# Substitutions in a nanobody against a peptidyl-prolyl isomerase

The target was a eukaryotic peptidyl-prolyl cis-trans isomerase.

Target sequence: MSVTLHTTRGDIKLEIFCESVPKTAENFLALCASDYYNGSPFHRMIPGFMVQTGSPASDPKSKTSASIYDTPNQLFEDEIRPALRHNARGIVSMANKGAHSNGSQFFITFAPAPHLDGKNTVFGKVLEGTEVLDELEKLEVDKKSRPKERVEIKDVTMHANPLAE

Starting nanobody, numbered sequentially: QVQLQESGGGLVQAGGSLRLSCAVSGSVSGINSADWYRQAPGKQRELVASLYSDGRTNYADSVKGRFTITRDNAKNTVYLQMNSLKPEDTAVYYCHAYVSLLDRPDEDLEYWGQGTQVTVSS

A model of the two together, with the target as the first chain:
């Protein structure tokens, strides 16, 4: 399964590991299909580490992270897989605020981040658009690592729909 | 628990140099951005130097060309190299940083050090 994030700096194509991390993949793909990520900014970028997105455009402070699941605070459990690690540039992983607090926010690595293994659910990787990652990594940021120029996901194209199954 | 500890202060003659260090301890994944502030007796705390996560730096006009802020992420340490010191540079110097935590990897938290005294005699 793959999706393309159409960003204001170009397209990033992601592979989504639907079989390895089915609950995380279901959440991510459902949010893509419902236009939840449309207008979502890349609101945190740290060169040599990662860029983060996935808060809805309706939250101008980019604090919202909520899943599709009917759970307290709309957060769900981690899906840690020993074979899925933060071992390269272009790893796609869930942002959280501690164990079992996955919502809608996710990040893409700029470099290996092995200190996150066992803590953040890896659910995909970048297939195409490494030049867009290079552009994101060059953004000027403020003291809280927020890009000064707004860069966002405009919309998402899904190339296969496992949710139709 | 994260702590910022300044060191390298002391008494120095005008025209001299000091290097301040700010060691970040605890379960941190990195220092994202950092600043040095100073406060002289009876004055408000003022920003002296800034280092952003993208590598940009800014300096107060009163220290431009004399002070240099740097970072060593391998040591989790921020430095302020202070050259051509003047009596007007006498103050308590405070380290301020946004850091990423290993146990909260998606959040930058703000921390302050306790300060180190710099005294420049004429």
């Amino acid at each position: 399964m793959s999706v393309t994030l159409h960003t204001t700096r170009g397209d990033i194509k992601l592979e989504i590991f639907c079989e390895s991390v089915p609950k995380t993949a279901e959440n991510f793909l459902a949010l893509c299909a419902s236009d939840y990520y449309n207008g979502s900014p890349f609101h945190r970028m740290i060169p040599g580490f990662m860029v983060q997105t996935g808060s809805p455009a309706s939250d101008p402070k980019s604090k919202t992270s909520a899943s599709i699941y009917d759970t307290p605070n709309q957060l769900f459990e981690d899906e840690i897989r020993p074979a899925l690690r933060h071992n390269a540039r272009g790893i796609v992983s869930m942002a959280n605020k501690g164990a079992h607090s996955n919502g809608s926010q996710f990040f893409i690595t700029f470099a290996p981040a092995p200190h996150l293994d066992g803590k953040n659910t890896v659910f995909g990787k970048v297939l195409e658009g490494t030049e867009v990652l290079d552009e994101l990594e060059k953004l000027e940021v403020d003291k809280k690592s927020r890009p000064k120029e707004r860069v966002e996901i405009k919309d998402v194209t899904m190339h296969a729909n496992p949710l139709a199954e | 628990q994260v702590q910022l500890q300044e060191s390298g202060g002391g008494l120095v003659q005008a025209g001299g140099s000091l290097r301040l260090s700010c060691a970040v301890s605890g379960s941190v994944s990195g220092i994202n951005s950092a600043d040095w502030y100073r406060q002289a007796p009876g004055k408000q705390r003022e920003l002296v130097a800034s280092l952003y996560s993208d590598g940009r730096t800014n300096y107060a006009d009163s220290v431009k060309g004399r002070f240099t802020i740097t970072r060593d992420n391998a040591k989790n340490t921020v430095y302020l190299q202070m050259n051509s010191l003047k009596p007007e540079d006498t103050a308590v110097y405070y380290c301020h940083a946004y850091v990423s935590l290993l146990d909260r990897p998606d959040e930058d938290l703000e921390y302050w050090g306790q300060g180190t005294q710099v005294t420049v005699s004429s």

All structures and outcomes here were computed, and none was measured in an assay.

## 1. S100->L

According to the prediction, S100->L made the binder no better or worse at holding the target. In CDR3, S100 had hydrogen-bonded to target R44, whereas leucine lay against target I46 and F49. The new hydrophobic contact may have offset the lost bond. The starting design remained the parent.

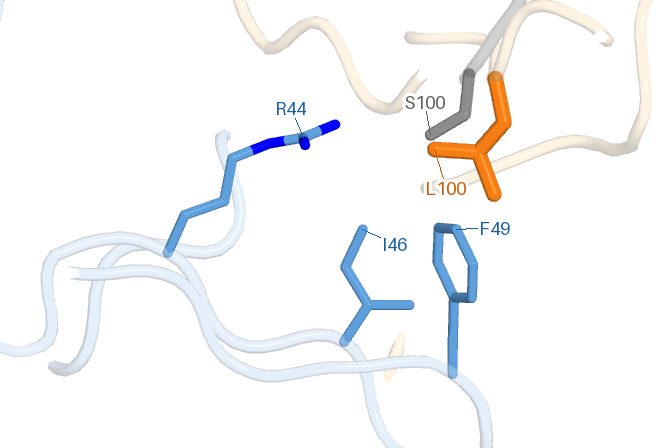
S100->L beside target R44, I46 and F49, with the old side chain gray, the new one orange and target residues blue. Each close-up shows one of several predicted models, with close polar atoms joined by dashes; the discussion ignores those that don't recur across predictions.

## 2. Y52->H and P105->I

The variant with Y52->H and P105->I was predicted to underperform the parent, which was kept. Y52 in CDR2 had packed against target D142 and K143, while P105 in CDR3 touched target L116 and N120 and hydrogen-bonded through its backbone to R44. The variant could not be placed reliably, so its contacts offered no explanation.

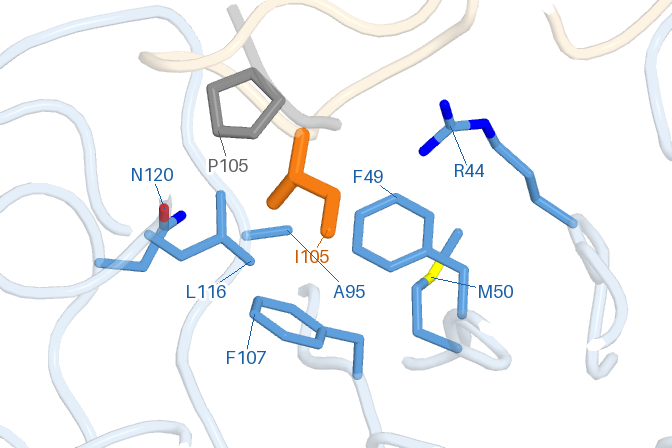
P105->I with target R44, F49, M50, A95, F107, L116 and N120.

## 3. S29->D and D106->Y

With S29->D and D106->Y, the modelled complex formed less readily. S29 in CDR1 had rested on target H115, and D106 in CDR3 on target A95 and N96. The new pose was too uncertain to implicate either the added charge or the bulky ring, and both were dropped.

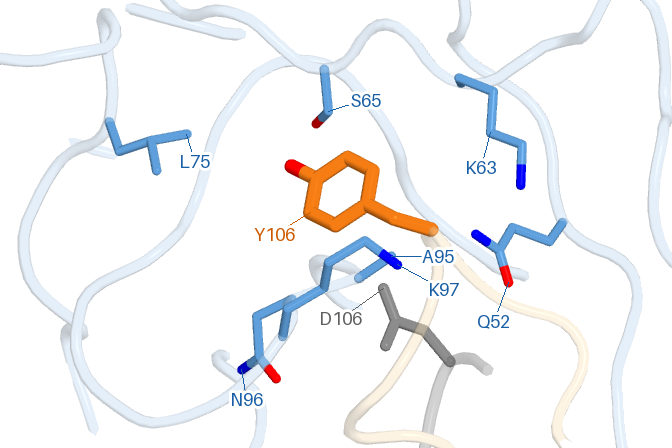
D106->Y, overlaid on the parent's pose, with target Q52, K63, S65, L75, A95, N96 and K97.

## 4. Y52->Q and S53->V

Y52->Q with S53->V weakened the binder's predicted hold. The pair removed the tyrosine from target D142 and K143 and put a branched side chain where S53 had only grazed M45, P47, V141 and S145 of the target. Again no trustworthy pose emerged, and the parent stayed.

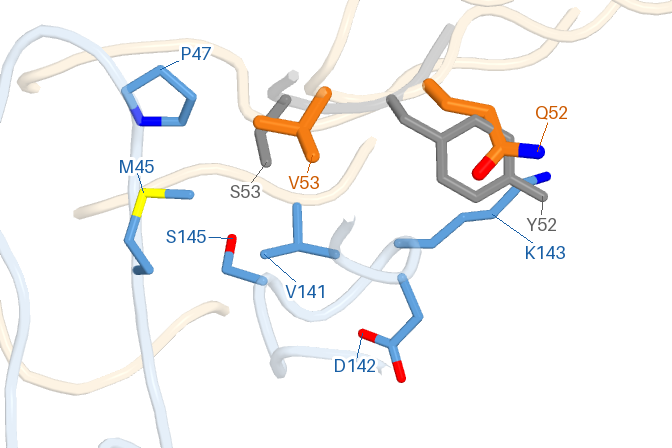
Y52->Q and S53->V near target M45, P47, V141, D142, K143 and S145.

## 5. S29->F and N32->D

The CDR1 pair S29->F and N32->D outperformed the parent in the prediction. Where serine had touched target H115, F29 reached the hydrophobic side chains of target F49, M50 and L116, and its backbone hydrogen-bonded to H115. N32 had leaned on target I46; D32 instead formed a salt bridge with target R44, packed against K144 and S145, and hydrogen-bonded to S145.

A ring on a greasy patch and a carboxylate beside an arginine were both plausible gains, though their shares could not be separated. This variant became the parent despite losing the salt bridge from binder E107 to target K97.

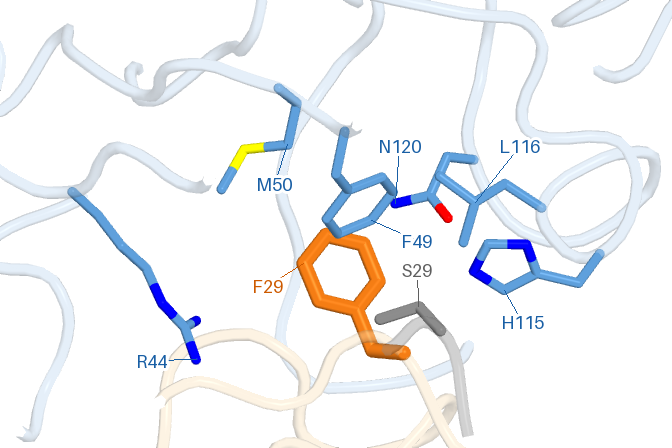
S29->F, with the old binder overlaid on the new pose, among target R44, F49, M50, H115, L116 and N120.

## 6. S53->I and P105->E

After S53->I and P105->E, the complex was predicted to form less readily. Isoleucine touched target P47 but gave up serine's contact with target I46 and hydrogen bond to S145. E105 kept the backbone bond to target R44 without proline's packing on N96. The pose also shifted, taking binder F29 off target M50 and L116. Any of these losses might have mattered, and the pair was discarded.

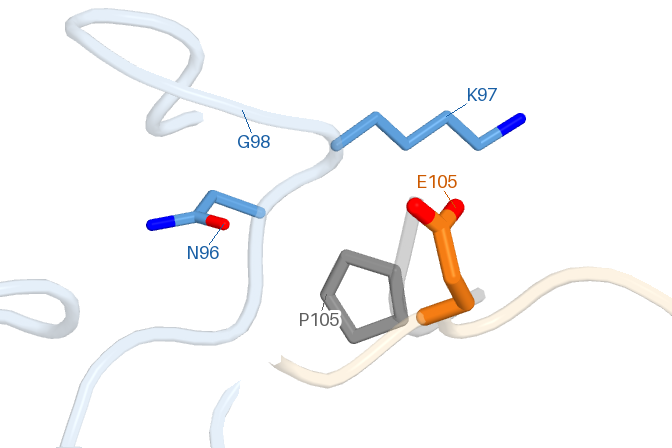
P105->E near target N96, K97 and G98.

## 7. G30->D and D103->N

G30->D with D103->N left the predicted hold about the same. Before and after, binder position 30 only brushed the target around F49, and position 103 around K97 and G98. Both were probably too peripheral for their charge to count for much. The parent was retained.

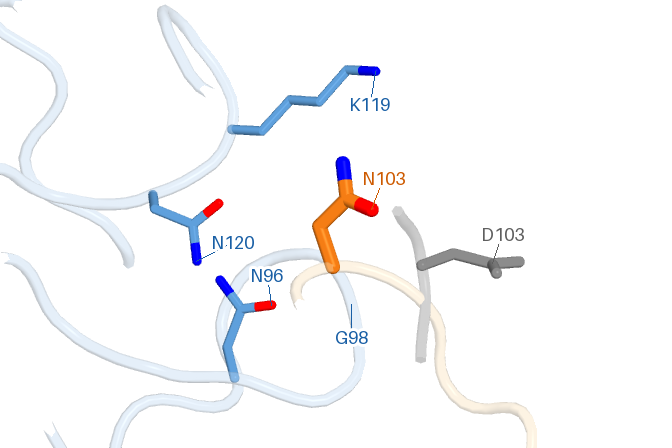
D103->N near target N96, G98, K119 and N120.

## 8. S100->T

On its own, S100->T fell short of the parent in the model and was set aside. Threonine packed against target R44 but no longer made serine's hydrogen bond to it. Other CDR3 contacts appeared, including a salt bridge from binder D106 to target K97, so the contacts did not clearly explain the decline.

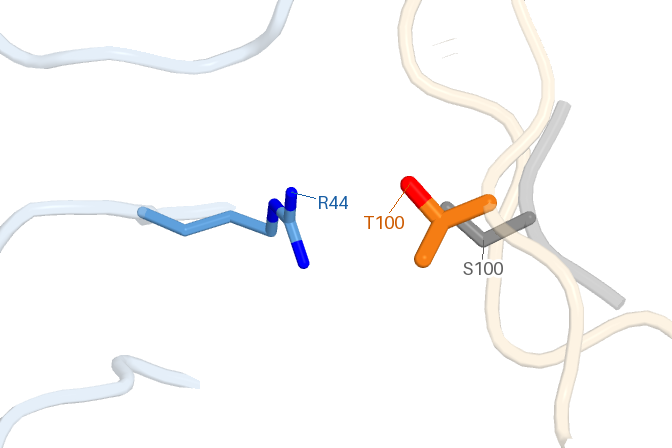
S100->T beside target R44.

## 9. Y52->L and L102->I

With Y52->L and L102->I, the computed complex formed about as readily as before. L52 did not maintain tyrosine's packing on target D142 and K143, and I102 in CDR3 merely skimmed the surface where leucine had packed against target K119. Binder S53, however, gained hydrogen bonds to the backbone of target D142 and K143, perhaps compensating. Neither substitution was kept.

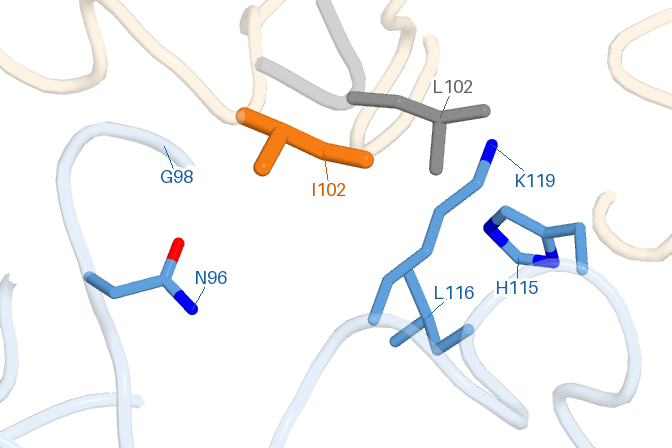
L102->I with target N96, G98, H115, L116 and K119.

## 10. S33->W and Y52->G

The model found the binder no better or worse at holding the target after S33->W and Y52->G. In CDR1, W33 packed against target K143 and hydrogen-bonded to its backbone, as serine had. G52 made no lasting contact, and binder D35 lost its salt bridge to K143, but S53 again bonded to the backbone of target D142. The tyrosine thus seemed dispensable in some settings. The parent was unchanged.

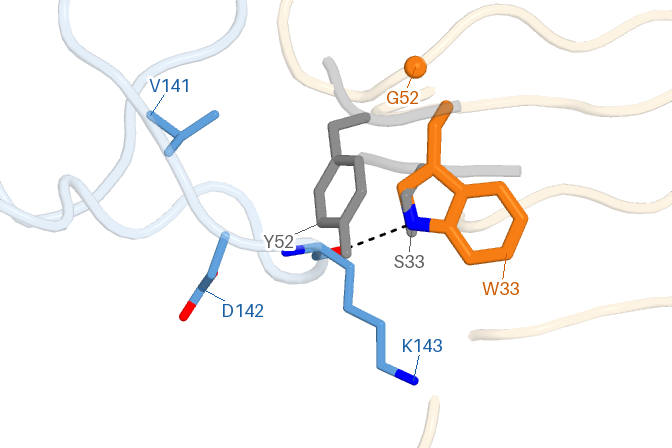
S33->W and Y52->G beside target V141, D142 and K143.

## 11. S100->T and D106->M

Together, S100->T and D106->M were predicted to surpass the parent. T100 kept the hydrogen bond to target R44 this time. D106 had hovered at the edge of target R44, K97 and Q105, whereas methionine settled against target A95 and F107, a nonpolar surface suited to its flexible, uncharged side chain. The pose shifted, and binder F29 exchanged target M50 and L116 for packing on H115.

Since S100->T alone had been unfavorable on the same parent, the gain pointed to methionine, by itself or in cooperation with threonine. Both were carried forward.

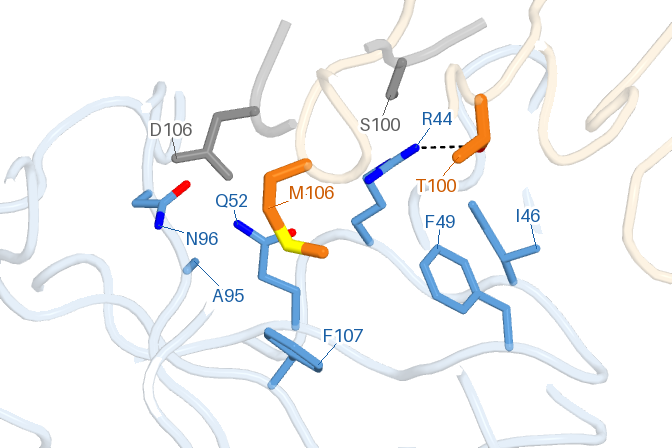
D106->M and S100->T with target R44, I46, F49, Q52, A95, N96 and F107.

## 12. L109->F

Upon L109->F, the complex was predicted to form more readily, and this variant became the parent. Neither side chain at this CDR3 position stayed in contact with the target. Elsewhere, binder D54 gained packing on target E140 and binder E107 on target K97, while binder D108 lost its salt bridge to target R44. The ring may have adjusted the loop, but direct contacts did not account for the gain.

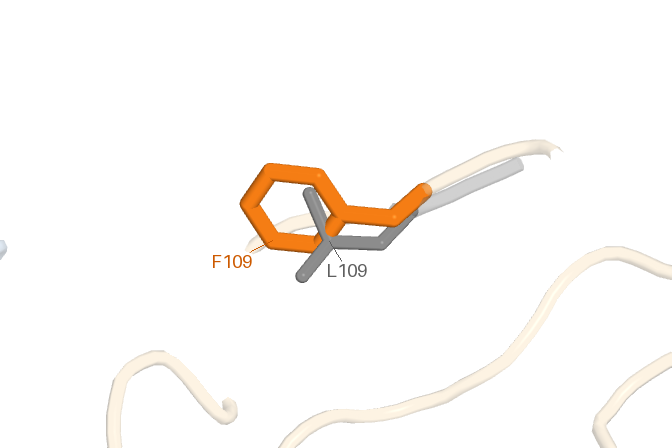
L109->F, with no target residue close enough to be drawn.

## 13. G30->I and D108->N

G30->I with D108->N made little difference to the predicted hold. Isoleucine reached target I46 and F49, where glycine had made no steady contact. N108 in CDR3 preserved aspartate's packing on target K144 and added a hydrogen bond to its backbone. Possibly offsetting this, binder S53 and D54 lost hydrogen bonds to target S145 and V141, respectively. The parent stood.

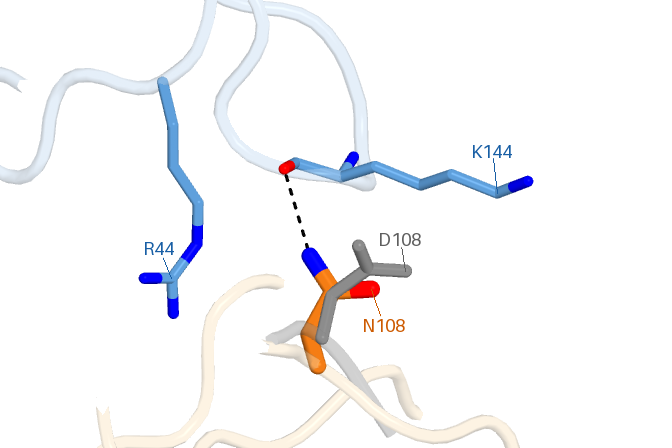
D108->N beside target R44 and K144.

## 14. M106->E and D108->N

The variant with M106->E and D108->N fell far below the parent in the prediction and was dropped. Methionine had packed against target Q52, A95 and F107. Glutamate kept only A95 among these, and hydrogen-bonded to target N120 and the N96 backbone. N108 behaved as in the previous variant, where it had been tolerated. The likelier cause was therefore the charge at 106, whose hydrogen bonds apparently could not replace the nonpolar packing.

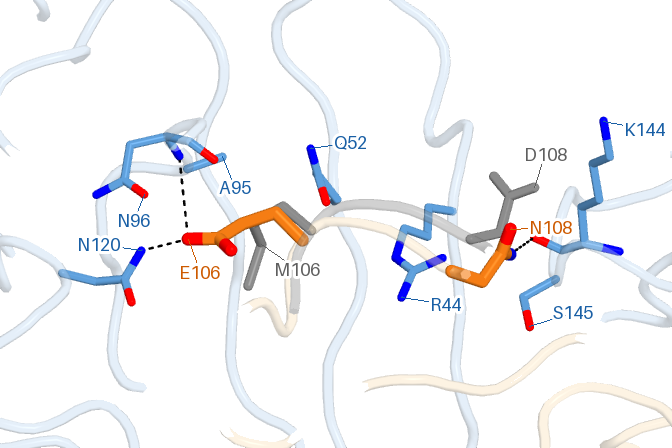
M106->E and D108->N with target R44, Q52, A95, N96, N120, K144 and S145.

## 15. S53->M and P105->L

With S53->M and P105->L, the modelled complex formed less readily. M53 traded the hydrogen bond to target S145 for packing on I46 and P47. L105 left target L116 for F49 and F107, keeping the backbone bond to R44 and adding another to Q52. Meanwhile, binder D54 lost its grip on target E140 and V141. That loss, or the loss of proline's rigidity, may have outweighed the added packing. The parent was kept.

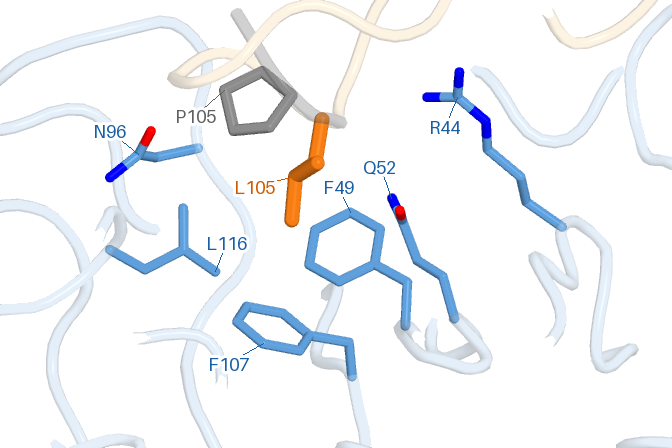
P105->L among target R44, F49, Q52, N96, F107 and L116.

## 16. F29->L and L102->E

According to the prediction, F29->L with L102->E neither strengthened nor weakened the hold appreciably. L29 still touched target H115 but no longer reached F49. E102 gave up leucine's packing on H115 and made a backbone hydrogen bond to target K119. Both positions appeared tolerant, and the parent remained.

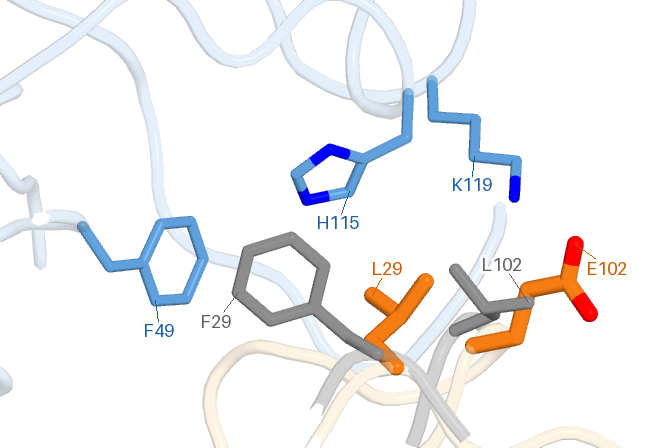
F29->L and L102->E with target F49, H115 and K119.

## 17. F29->L

F29->L alone roughly matched the parent in the model and was not adopted. Leucine again kept target H115 and lost F49, and binder L102 also came away from H115. An aromatic ring at 29 therefore seemed unnecessary in this background.

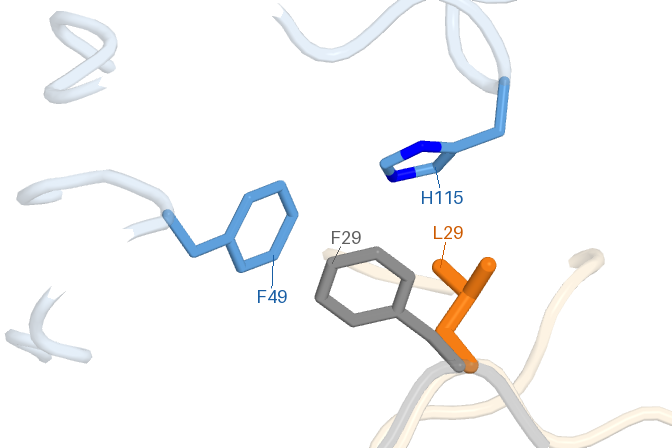
F29->L beside target F49 and H115.

## The final design and what the target favors

The best design was variant 12, carrying S29->F, N32->D, S100->T, D106->M and L109->F. It had a confidently modelled interface and was predicted to hold the target far better than the starting nanobody.

Final sequence: QVQLQESGGGLVQAGGSLRLSCAVSGSVFGIDSADWYRQAPGKQRELVASLYSDGRTNYADSVKGRFTITRDNAKNTVYLQMNSLKPEDTAVYYCHAYVTLLDRPMEDFEYWGQGTQVTVSS

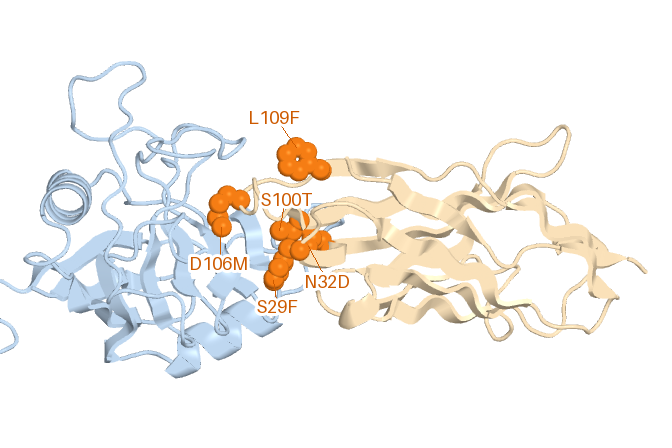
The final complex, with the target pale blue, the binder pale orange and the substituted side chains as orange spheres.

The predictions favored a flexible nonpolar side chain at binder position 106, against target A95 and F107, and phenylalanine or leucine at 29, beside target H115. Target R44 was met by an acid at binder 32, a hydrogen bond from T100 and the backbone of P105 and E107. Along the target loop from E140 to S145, binder S33, D35, S50, Y52 and Y98 surrounded K143, while S53, D54 and R56 supplied further polar contacts, although Y52 could sometimes be spared. Phenylalanine was preferred to leucine at 109 despite lying off the interface.

The predictions argued most strongly against trading M106 for an acid. Every variant that replaced S53 or P105 also fared worse, though always with a second substitution, so keeping the small hydroxyl and the proline was the cautious choice. Extra hydrophobic contact with target I46 and F49 was not enough to improve predicted binding.